# Nanobody mutations at the interface with a mycobacterial DUF222 protein

The target was a DUF222 domain-containing protein from an unclassified Mycobacterium.

Target sequence: MNVSQVSQVTQKLQVARNLVAQGWIAGGHVSLGTDGLRRYCARGALNKAFFGRATSQAEMTPDDELRLAQRLLAEAMHGSVLDGSDATAIRHAISTWNDSRAGRNPKAHVLAAFDMAIAECQRLEAHAE

Starting nanobody, numbered sequentially along the chain: EVKLVESGGGLVQPGGSLRLSCAASGSISSFGSEGWYRQTPGKQRDLVADILDGGRTSYGDSVKGRFTISRDNTKNTVYLQMNSLKPEDTAVYYCYGLDDYDPLYWGQGTQVTVSS

All structures and effects on binding described here came from computation, and none was measured.

## The CDR loops against target A26–L32 and R53

Trial 1 introduced S33G/L52F/D53L/R56K into the nanobody. S33 and L52 had rested on target S31, D53 had hydrogen-bonded to target H29, and R56 to the backbone of target A26. The variant ranked far lower than the starting design and could not be placed reliably. Leucine cannot make aspartate's side-chain hydrogen bonds, one possible cause.

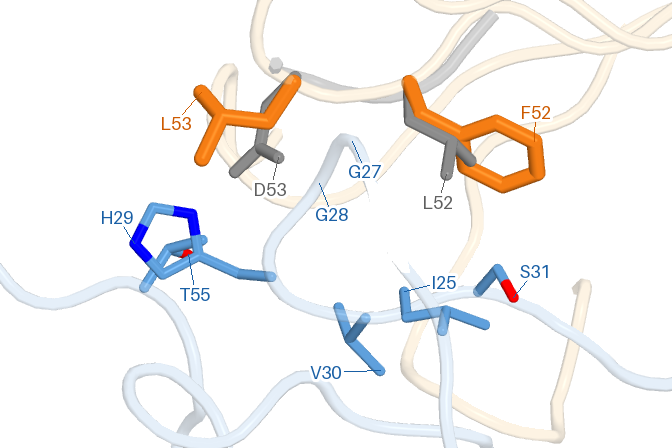
L52F and D53L overlaid on the earlier pose near target G27–S31, with old side chains gray, new ones orange and target residues blue. In every panel, a dashed line is a polar contact in that particular model; the discussion ignores those that don't recur across predictions.

Trial 2, G32Y/S33G/D100Q, altered S33 again, along with G32, which grazed target V30 and T55, and D100, which touched target V30 and K48. The predicted effect was strongly negative. No dependable pose emerged; tyrosine may have been too bulky for the space beside target V30.

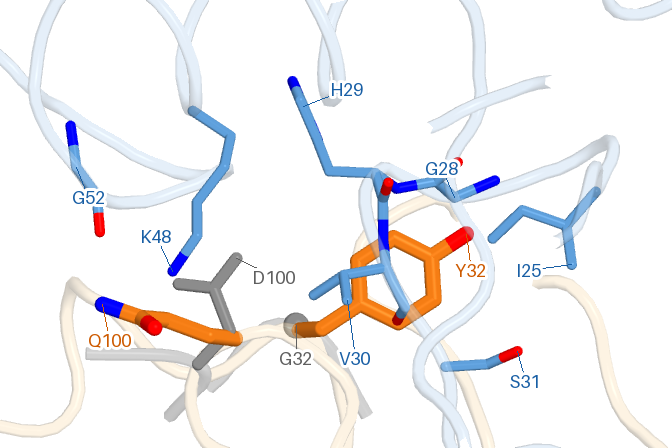
D100Q and G32Y overlaid on the earlier pose near target V30 and K48.

In trial 3, R56P/Y101K/L104I replaced residues contacting target A26 and G27, R53, and L32, respectively. It ranked lower, and its placement was uncertain. Lysine beside the positive target R53 may have been repelled.

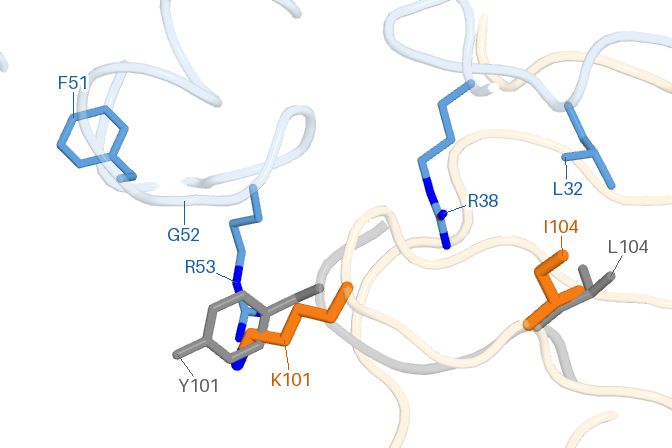
Y101K and L104I near target L32 and R53.

Trial 4 combined G54I/L98E/D99G. G54 had shared a backbone hydrogen bond with target G27, L98 had lain against target V30–L32 and R38, and D99 had formed a salt bridge with target R53. The set was predicted to diminish binding sharply. The geometry was unresolved, but a charge on that largely nonpolar patch was plausibly costly.

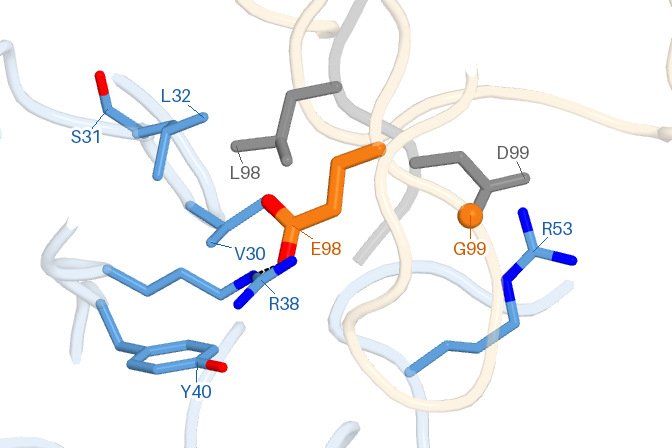
L98E and D99G near target V30–L32, R38 and R53.

Trial 5, G54D/G55A/D99Y/L104F, changed both glycines beside target G27, the D99 salt bridge and the L104 contact with target L32. It ranked far lower, without a trustworthy complex. The CDR2 turn may have needed glycine's flexibility, though no mutation was isolated.

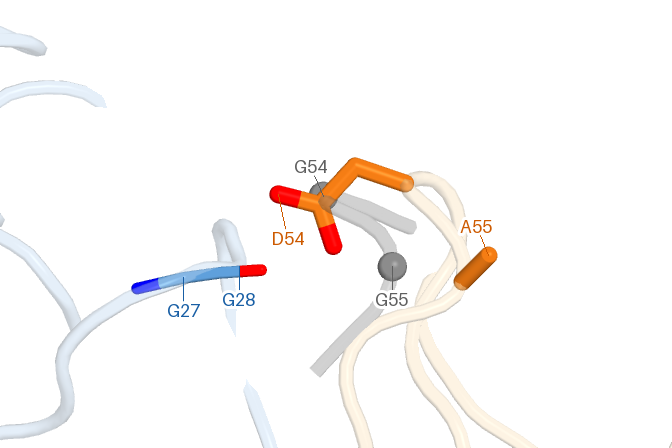
G54D and G55A beside target G27 and G28.

## Side chains around target V30, R53 and T55

Trial 6 applied G32L/D53E/L98I to the still unchanged starting design. G32 had scarcely reached target V30 and T55, D53 had bonded to target H29, and L98 had covered target V30–L32 and R38. The predicted effect was strongly positive, and this variant became the running best.

Binder L32 now nestled against target V30 and T55, E53 kept both bonds to target H29, and I98 retained target V30–L32 but not R38. Binder S33 gained a hydrogen bond to the backbone of target V30, and framework Y37 engaged target L32 and G33. A few contacts disappeared, including the bond from G54 to target G27. Leucine probably filled space that glycine had left empty, although the three mutations shared the credit.

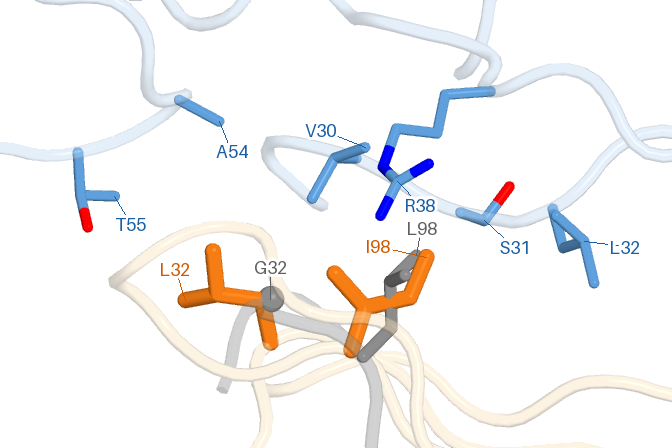
L98I and G32L against target V30–L32 and T55.

Trial 7 added I28V/E34R/Y101D/P103I. I28 and E34 had lacked stable target contacts, Y101 had leaned on target R53, and P103 had brushed target R38. The combination was predicted to boost binding, and all four mutations entered the running best. D101 formed a salt bridge with target R53 and binder Y96 gained a hydrogen bond to target S31, while V28, R34 and I103 added no direct contact. Either new interaction may have contributed.

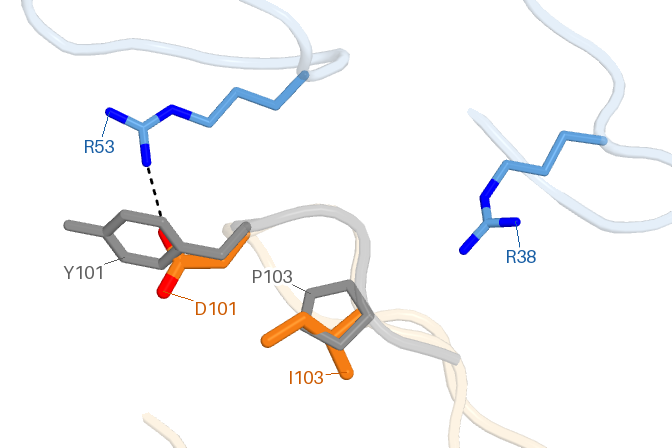
Y101D and P103I near target R53 and R38.

Trial 8, L32G/D50N/D102L/I103V, involved the L32 contact with target V30 and T55, a D50 hydrogen bond to target S31, the D102 salt bridges with target R38 and K48, and the marginal I103. It ranked far below the running best and yielded no credible pose. Losing both nonpolar bulk and a doubly paired charge was a plausible explanation.

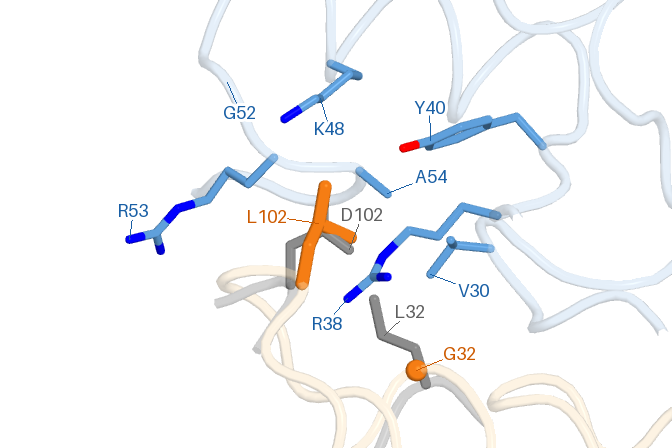
D102L and L32G near target V30, R38 and K48.

Trial 9 made L32A/S58N/D101Y/I103P. L32 had sat on target V30 and T55, S58 had no lasting contact, D101 had paired with target R53, and I103 had skimmed target R38. The predicted effect was negative. Y101 lay against target R53 and hydrogen-bonded to target Q57, but A32 hardly reached its neighbours and E53 lost its bond to the backbone of target H29. Alanine was probably too short.

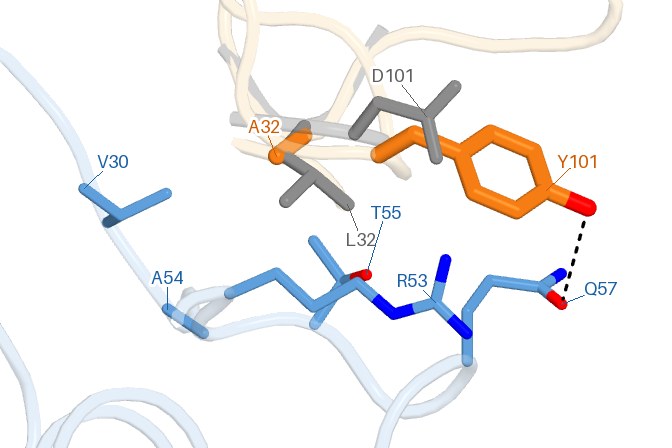
L32A and D101Y near target V30, R53, T55 and Q57.

## CDR2 and CDR3 along the target strand

Trial 10, E53S/Y96H/D102F, replaced the hydrogen-bonding partners of target H29 and S31 and the acid bridging target R38 and K48. It was predicted to diminish binding greatly. The model found no reliable arrangement, perhaps because phenylalanine could not balance those positive charges.

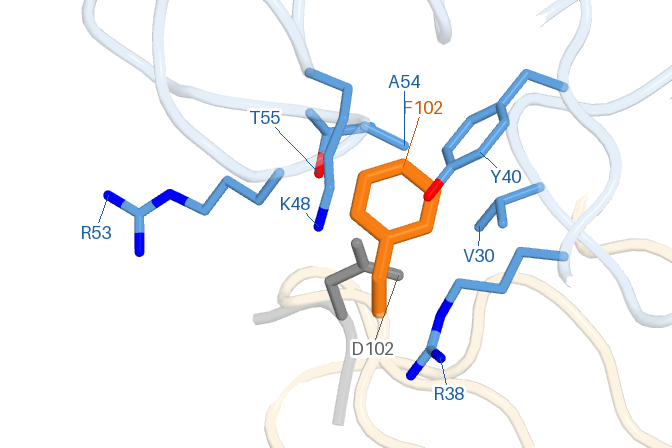
D102F overlaid on the earlier pose near target R38, K48 and R53.

Trial 11, Y96R/D102T/L104G, targeted the same aspartate and two residues lying on target L32. This variant ranked far lower, and its orientation remained unclear. Removing an acid while adding arginine may have suited the basic target surface poorly, and glycine offered no side chain for packing.

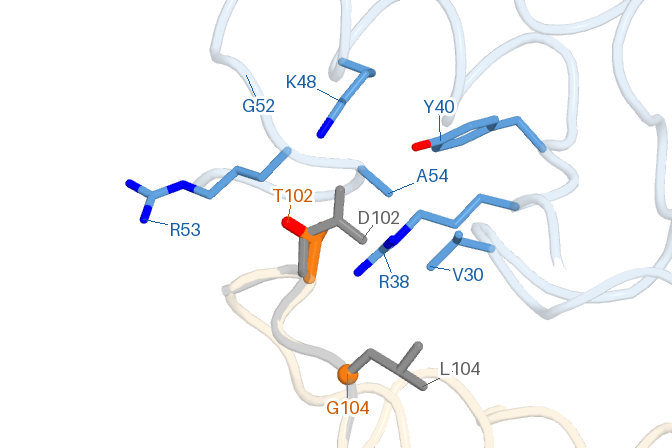
D102T and L104G overlaid on the earlier pose near target R38 and K48.

In trial 12, L52D/I98F/D100W changed residues that had covered target G27 and G28, covered target V30–L32, and bonded through the backbone to target T55. The predicted effect was strongly negative. With no convincing pose, crowding by the two aromatic rings remained only a conjecture.

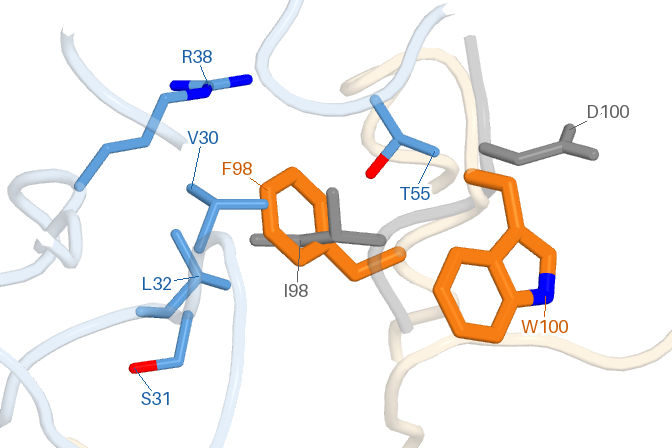
I98F and D100W near target V30–L32 and T55.

Trial 13, L52V/I98Q/D101Q/D102Q, altered the same L52 and I98 contacts and both aspartates facing target R38, K48 and R53. It ranked far lower and could not be positioned with confidence. Glutamine supplies neither a negative charge nor isoleucine's nonpolar surface, and either loss may have mattered.

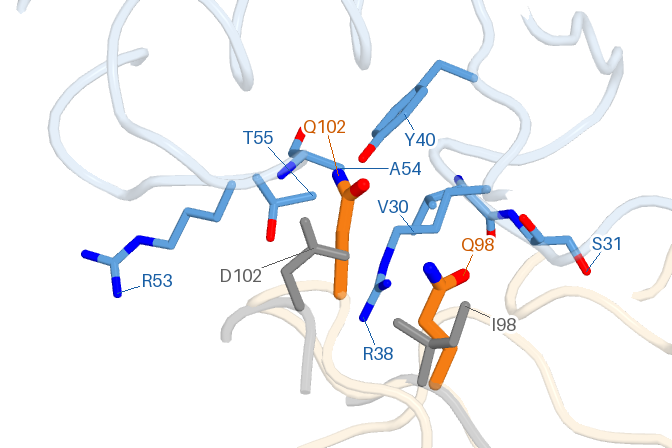
D102Q and I98Q overlaid on the earlier pose near target V30, R38 and R53.

Trial 14 introduced L52V/E53V/Y96V at residues contacting target G27 and G28, H29, and S31 and L32, respectively. A large drop in binding was predicted. V52 reached only target G28, V53 had no persistent contact, and V96 touched target L32 without bonding to target S31. Binder S33 traded its bond to target V30 for one to target S31. Valine apparently lacked the necessary reach and polar groups.

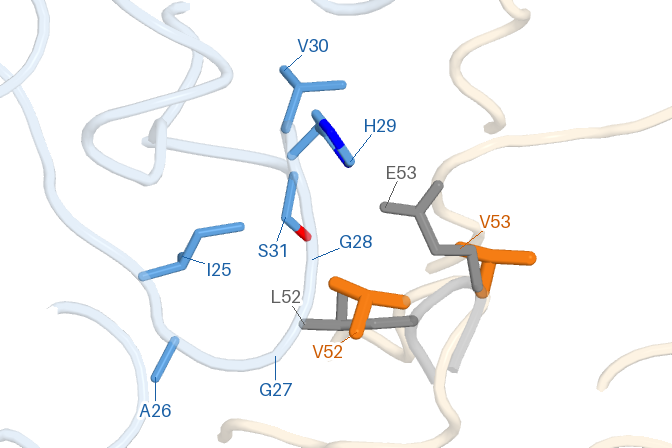
L52V and E53V near target G27–H29.

## The target G27 loop and neighbouring contacts

Trial 15 made R34E/G54S/D101Y. R34 had no stable target partner, G54 lay just within reach of target G27, and D101 paired with target R53. The ranking was essentially unchanged, and the running best was kept. S54 hydrogen-bonded to the backbone of target G27 and Y101 rested on target R53, while D50 and Y96 lost their bonds to target S31. Gains and losses may have cancelled.

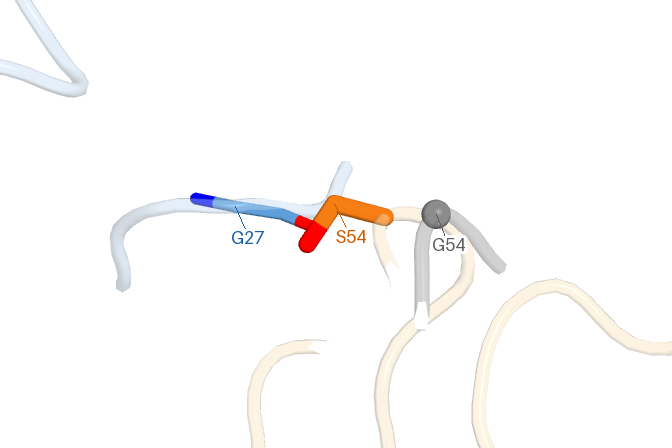
G54S beside target G27.

Trial 16, L32V/S33T/R56N/I98L, changed three residues along target V30–L32, with binder L32 also touching target T55, and the arginine lying on target A26 and G27. The predicted effect was strongly negative. T33 preserved serine's contacts, but V32 only grazed target V30 and T55, L98 lost target V30, and N56 lost target A26. The D50 and Y96 bonds to target S31 also vanished. Looser packing around target V30 was a likely contributor.

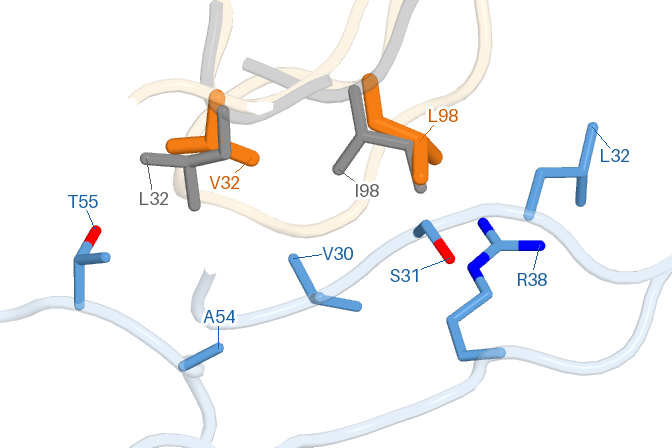
I98L and L32V near target V30–L32 and T55.

Trial 17 tested G54S/D101N/I103V, at the faint contacts with target G27 and R38 and the salt bridge to target R53. The predicted effect was neutral, leaving the running best in place. S54 again bonded to target G27, N101 hydrogen-bonded to target R53, and V103 stayed peripheral. The charge at position 101 thus seemed dispensable, at least alongside S54.

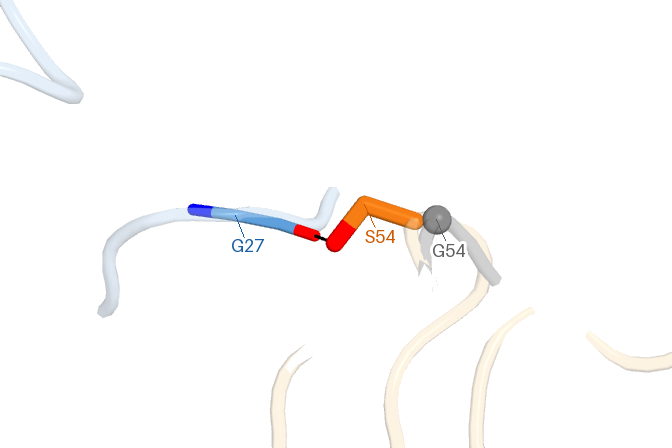
G54S next to target G27.

## What the predictions favored

The best design came from trial 7 and carried I28V/G32L/E34R/D53E/L98I/Y101D/P103I. It ranked far higher than the starting design, with a moderately confident predicted interface.

Final sequence: EVKLVESGGGLVQPGGSLRLSCAASGSVSSFLSRGWYRQTPGKQRDLVADILEGGRTSYGDSVKGRFTISRDNTKNTVYLQMNSLKPEDTAVYYCYGIDDDDILYWGQGTQVTVSS

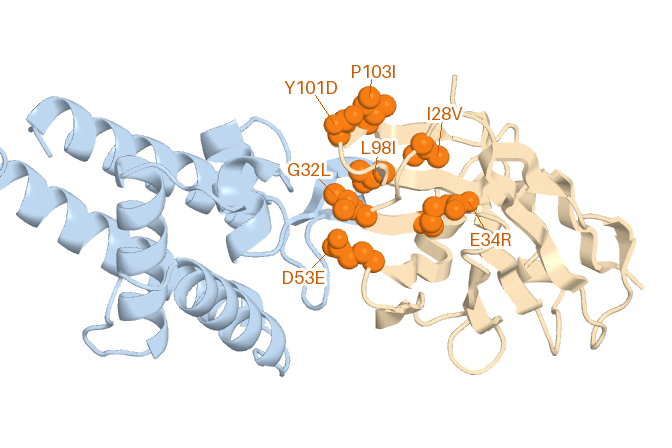
The final complex, with the target pale blue, the binder pale orange and side chains differing from the start as orange spheres.

Because mutations always came in groups, each preference was an inference. The predictions favored nonpolar coverage of the target's V30–L32 strand, with binder leucine at 32, isoleucine at 98, and Y37, Y96, L104 and W106 around target L32. They also favored binder L52 over target G27 and G28, and hydrogen bonds from binder E53 to target H29, S33 to the backbone of target V30, and D50 and Y96 to target S31. Target R38 and K48 appeared to call for an acid at binder position 102, since every variant replacing it ranked far lower.

Binder position 101 was more tolerant, accepting tyrosine or asparagine in combination with S54. The changes to avoid, on these predictions, were smaller side chains or tyrosine at binder position 32, polar or aromatic residues at 98, loss of the acid at 53 or 102, and replacement of Y96.